Side-chain replacements in a minibinder against a head-tail adaptor protein

The target was a head-tail adaptor protein, with this sequence: MTLMFFQSVTRVRAPVTEDRYHNKKRDWGSAQHAQIDGVNVQPAGAPVRSEEGTDDRQTTVTSWVLQTPEGVDLDLLETDRIIFDGMTMEVDGKVARWPDPFGPGVHHAEARLKEID

The starting binder had this sequence: SAFLEELGILLERYMMMLERGFRKLAAATGRATIADLRRKIRALIRHMIRQVRKNIRKHIRDERARAQGRPPSQ

Predicted starting complex, target first:
């Protein structure tokens, strides 16, 4: 089955600032927005039930996978956010760059995303 | 379900890489190049099978845990 790469997402990247004590903070008020086209976004894993919620009626899909096609890398940092279909999501873990098994370099990239409110 | 979604992602990953391998094989000339591609494709298939088995074993563990009232593994 060939994935379809017709979707677009918005990457939100906040600059890092330091105060006089070298405490690093992200300035989301100055965040840069960029459109990333030609990707696939699909649900990933089980819907996550919060530890405080024991009611099955509150189960929702909050995890997603963003994938690039063959030969395409992903300009995404683990500290960036993604806006997709009205959801604001953060990168869960690392951006995985899968090596080309038949030559040098990267075959494609994948990023796991989790929704934030 | 989480099991089916994770399995689907895994299979699509390997299918994309195998498609590249098969395209290279279809365009290849020379016995050494063809033999090398066949070896790499076989290794990729073996790797996929190992990952599928890991996914199935995790699913079985999660099902047993649920039957015992425990939370699923991550």
């Amino acid at each position: 089955m060939t994935l379809m790469f017709f979707q677009s997402v918005t990457r939100v990247r906040a600059p890092v600032t330091e105060d006089r004590y070298h405490n690093k903070k992200r300035d989301w008020g100055s965040a840069q927005h960029a459109q990333i086209d030609g990707v696939n976004v699909q649900p990933a894993g089980a819907p996550v039930r919060s530890e405080e919620g024991t009611d099955d009626r509150q189960t929702t899909v909050t995890s997603w996978v963003l994938q690039t096609p063959e030969g395409v890398d992903l300009d995404l940092l683990e500290t960036d956010r993604i806006i997709f279909d009205g959801m604001t999501m953060e990168v869960d873990g690392k951006v995985a760059r899968w090596p080309d098994p038949f030559g040098p370099g990267v075959h494609h990239a994948e990023a796991r995303l989790k929704e934030i409110d | 379900s989480a099991f089916l979604e994770e399995l689907g992602i895994l299979l699509e990953r390997y299918m994309m890489m195998l498609e590249r391998g098969f395209r290279k094989l279809a365009a290849a000339t020379g016995r050494a190049t063809i033999a090398d591609l066949r070896r790499k494709i076989r290794a990729l298939i073996r790797h996929m099978i190992r990952q599928v088995r890991k996914n199935i074993r995790k699913h079985i563990r999660d099902e047993r845990a649920r039957a015992q009232g425990r939370p699923p593994s991550q």

All structures and binding outcomes described here came from computation, and none was measured.

The first mutant, R13M in binder helix 1, was predicted to weaken binding greatly. The arginine had rested against target W98 and formed a salt bridge with target E110, despite the positive charge of target R112 nearby. Methionine cannot pair with a glutamate, but the mutant could not be placed reliably, so its contacts were unknown. The starting sequence remained the working design.

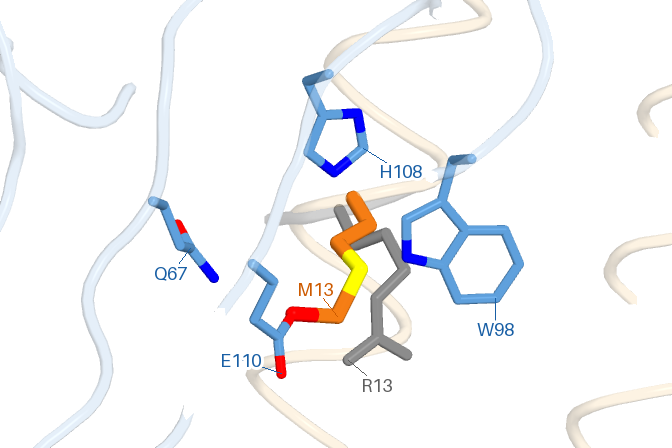
R13M beside target Q67, W98, H108 and E110, with the old side chain in gray, the new one in orange and target residues in blue. Dashes in these pictures mark polar contacts in a single prediction; a bond that most other predictions lack is treated as absent in the text.

E5A, also in helix 1, was expected to help. The glutamate had hydrogen-bonded to the backbone of target G45, whereas alanine sat against target A44, and binder A2 lost its contact with G45. A small nonpolar group may suit this alanine- and glycine-rich loop better than a long, charged one. E5A was carried forward.

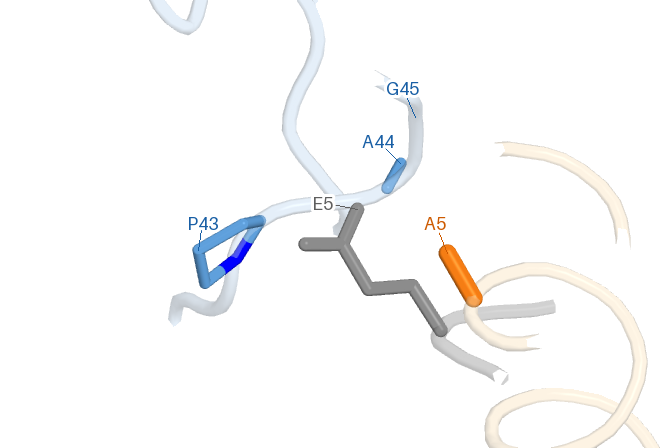
E5A with target P43, A44 and G45.

With K40E in helix 2, predicted affinity decreased sharply. The lysine had lain against target F102, and the mutant gave no dependable binding arrangement. One possible reason is that a negative charge fits poorly beside a target loop that also carries D100. The lysine was kept.

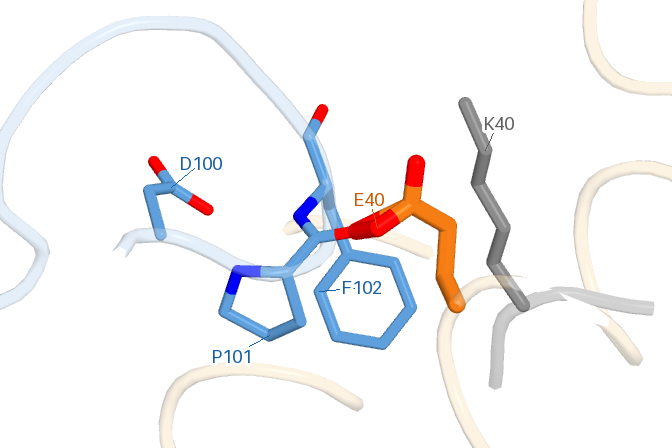
K40E next to target D100, P101 and F102.

The calculation favored E12N in helix 1. Both side chains touched target L3 and hydrogen-bonded to target Q42, but the mutant added contacts from binder I9 to Q42 and from binder M15 to target M1. The shorter, neutral amide may have let the helix settle more snugly while preserving the hydrogen bond. The working design now held E5A and E12N.

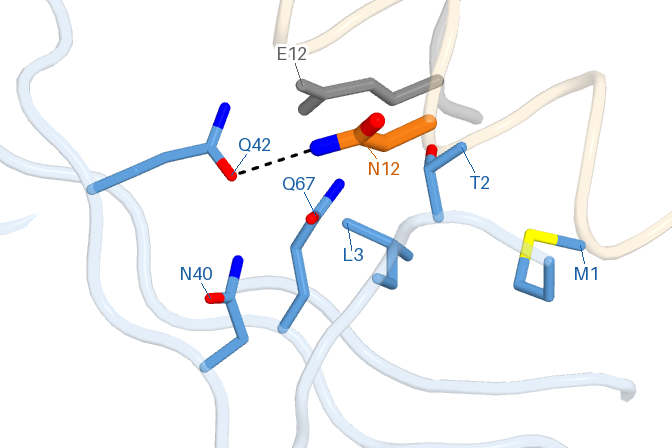
E12N among target M1, T2, L3, N40, Q42 and Q67.

R13M, tried on this updated background, was predicted to diminish binding severely and was dropped. Methionine still reached target W98 but lost the interaction with target E110. Elsewhere, binder M16 picked up target P69, while binder M15 left target M1. The likely difficulty was a nonpolar side chain offering nothing to the polar groups around it.

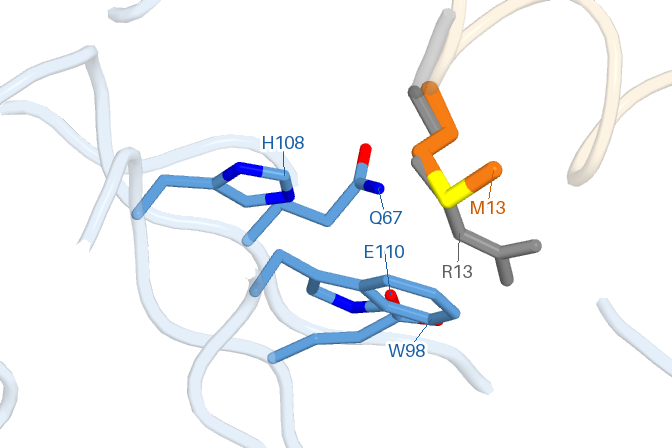
R13M with target Q67, W98, H108 and E110.

The helix 1 replacement M17W was strongly disfavored by the calculation. Methionine had fitted against target W98, P101 and H107, and no trustworthy complex emerged with tryptophan. Its large, rigid ring was probably too much for a space that a flexible chain could fill, so M17 stayed.

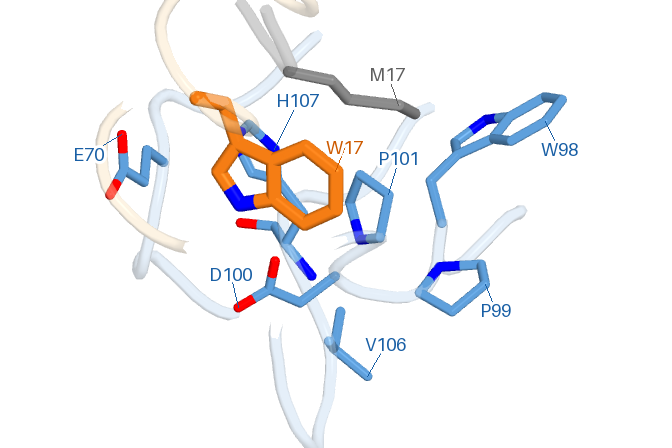
M17W laid onto the earlier design's pose, with target E70, W98, P99, D100, P101, V106 and H107.

D36E in helix 2 left predicted affinity essentially unchanged. Neither acid made a lasting contact with the target, so lengthening the side chain while keeping its charge presumably mattered little. The replacement was not retained.

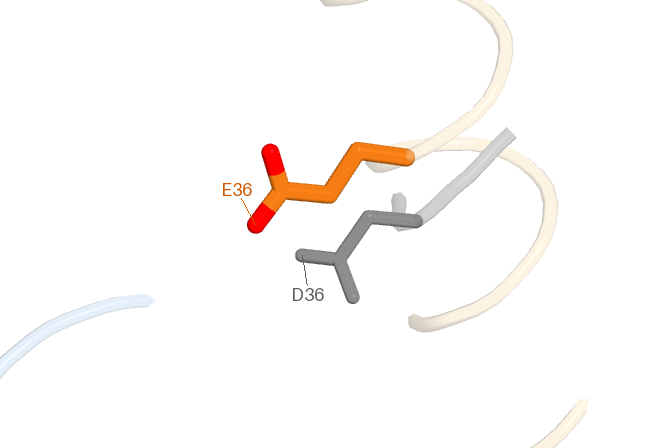
D36E, with no target residue near enough to be drawn.

A2V, near the beginning of helix 1, was expected neither to help nor to hurt. Alanine only grazed target G45 and A46, and valine made fuller contact with both. That extra packing brought no evident benefit, and the working design kept alanine.

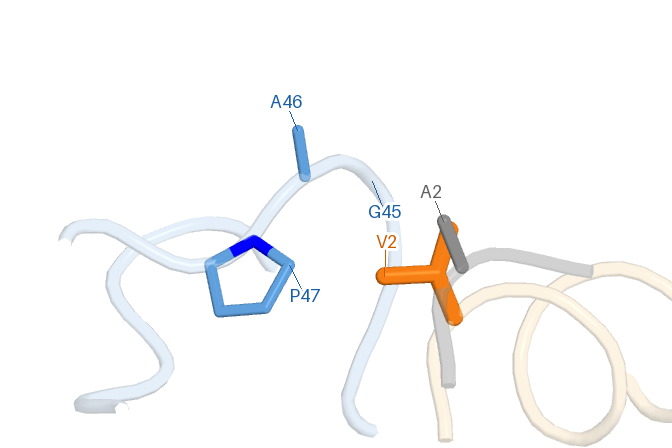
A2V alongside target G45, A46 and P47.

The A2S mutant was neutral in the calculation too. Serine leaned on target A46, and its hydroxyl made no steady hydrogen bond to the target. The position seemed indifferent to a little polarity, and A2 stayed.

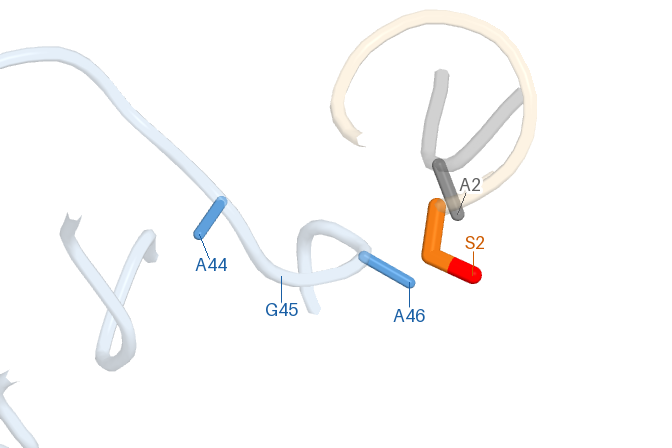
A2S near target A44, G45 and A46.

M16R in helix 1 made no real difference to predicted binding. Methionine had contacted target L3, F5 and H108. Arginine kept F5 and H108 and hydrogen-bonded to target Q67 and the backbone of target T68, while its own backbone bonded to target H107. However, binder A5 came away from target A44, and binder I9 from target Q42. Polar gains may have balanced packing losses, and methionine was retained.

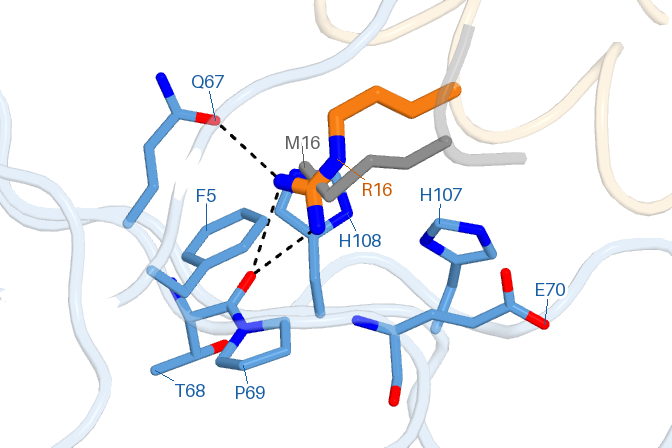
M16R surrounded by target F5, Q67, T68, P69, E70, H107 and H108.

Predicted affinity held about level with R13S. Serine gave up the salt bridge to target E110 but stayed against target W98 and hydrogen-bonded to target Q67 and H108. Binder Y14 also came into contact with W98. The salt bridge therefore appeared replaceable when other interactions compensated, although the working design kept arginine.

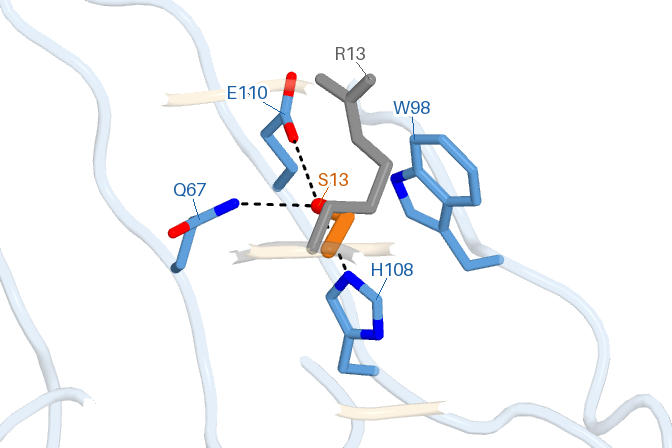
R13S with target Q67, W98, H108 and E110.

I9M in helix 1 was expected to hurt badly and was discarded. Isoleucine had nestled against target Q42, A44 and V65, and methionine traded Q42 for target R112. Binder A5 lost target A44, and binder R13 no longer packed against target E110, though their salt bridge survived. The longer, unbranched chain may have fitted this patch poorly and disturbed its neighbors.

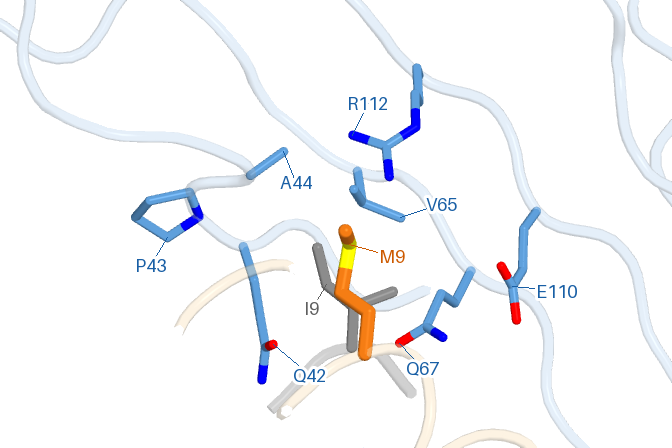
I9M facing target Q42, P43, A44, V65, Q67, E110 and R112.

R13N was predicted to weaken binding, so it was not adopted. In place of the salt bridge, asparagine hydrogen-bonded to target Q67, H108 and E110 and lay against target W98 and H108, with binder Y14 also meeting W98. Unlike serine, though, it cost binder I9 its contact with target Q42 and binder M15 its contact with target M1. Those losses along the helix may have outweighed the local bonds.

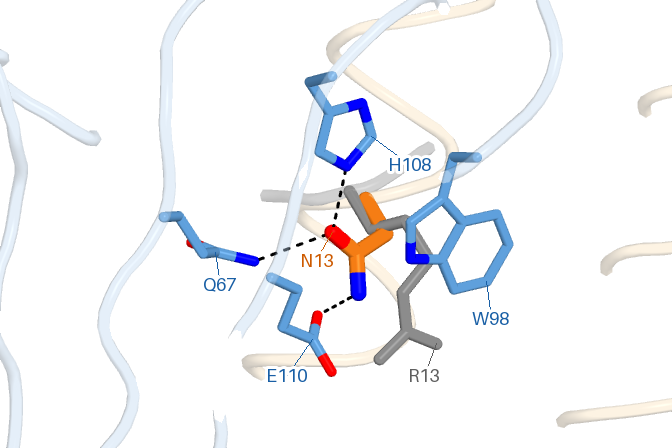
R13N near target Q67, W98, H108 and E110.

I9F brought a large decrease in predicted affinity. Phenylalanine touched the same target residues as isoleucine, so its partners alone did not explain the result. Binder R13 lost its packing against target E110, binder M15 left target M1, and binder M16 gained target P69. Together with I9M, this suggested that shape mattered here as well as hydrophobicity. Isoleucine was kept.

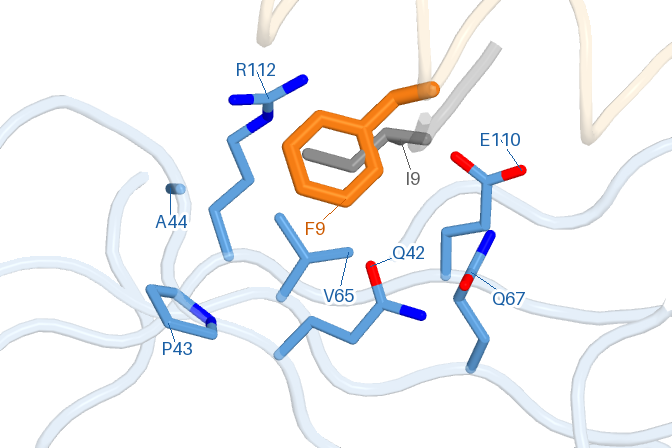
I9F facing target Q42, P43, A44, V65, Q67, E110 and R112.

The calculation was indifferent to A2F. The ring lay against target G45 and P47, where alanine had only brushed the loop, and binder R13 was no longer close to target R112. As with valine and serine, added contact at this end of the helix seemed to count for little, and the working design was unchanged.

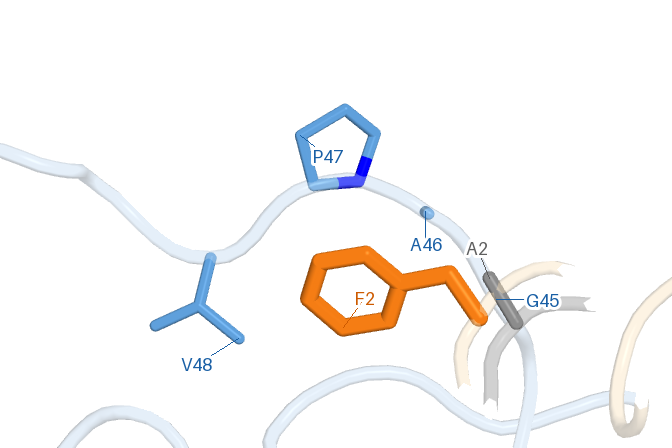
A2F beside target G45, A46, P47 and V48.

R13E was predicted to diminish binding greatly and was set aside. Glutamate hydrogen-bonded to target Q67, W98 and H108, but it put a negative charge beside target E110, formerly the arginine's salt-bridge partner. Binder I9 also lost target Q42, and binder M15 lost target M1. Repulsion plausibly explained why this mutant fared worse than the neutral asparagine.

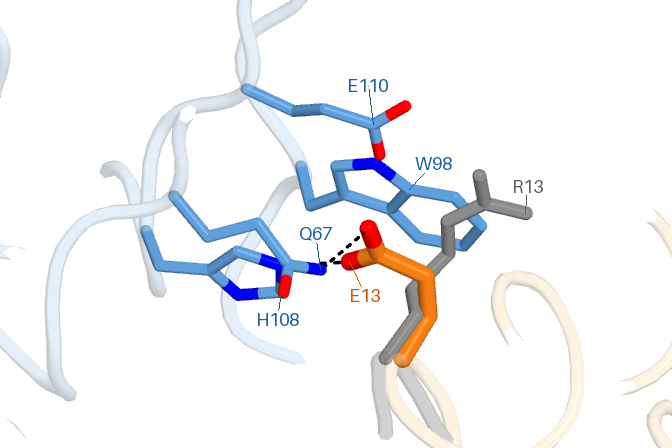
R13E with target Q67, W98, H108 and E110.

R20T in helix 1 was predicted to strengthen binding. Arginine had formed salt bridges with target E70 and D100 and touched target H107. Threonine instead hydrogen-bonded to E70 and H107, packing against both and against target F102. A compact side chain with both a hydroxyl and a methyl group may suit this mixed polar and aromatic site, and has less flexibility to lose on binding. R20T joined the working design.

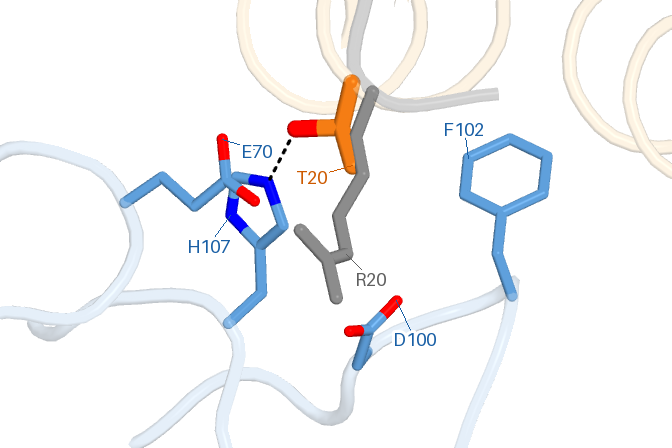
R20T among target E70, D100, F102 and H107.

The best design overall combined E5A, E12N and R20T. Its predicted binding was far better than that of the start, and its interface was modelled with confidence.

Its sequence was: SAFLAELGILLNRYMMMLETGFRKLAAATGRATIADLRRKIRALIRHMIRQVRKNIRKHIRDERARAQGRPPSQ

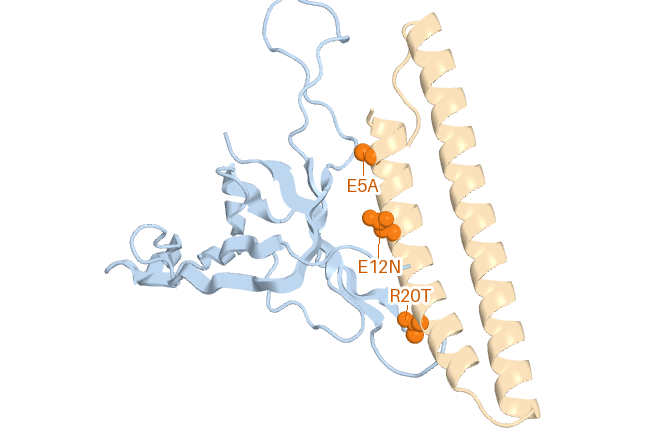
The whole final complex, with the target in pale blue, the binder in pale orange and the side chains changed by E5A, E12N and R20T as orange spheres.

For this target, the predictions favored an interface carried mainly by binder helix 1. Position 9 did best with compact, branched isoleucine against target Q42, A44 and V65, and position 17 with flexible methionine against target W98, P101 and H107. Position 13 accepted either arginine paired with target E110 or a small serine bonded to target Q67 and H108. Shorter, uncharged residues were preferred elsewhere: alanine at 5 against target A44, asparagine at 12 beside target Q42, and threonine at 20 by target E70 and H107. Position 16 took methionine or arginine against target F5 and H108, while positions 2 and 36 tolerated everything tried. Binder K24, K40, I41 and L44 gathered around target F102, although only K40 was varied.

The predictions argued against methionine or phenylalanine at binder position 9, tryptophan at 17, methionine or asparagine at 13, and glutamate at 13 or 40. Overall, they favored side chains that fitted their own site without disturbing the rest of the helix, and extra hydrogen bonds alone did not ensure a gain.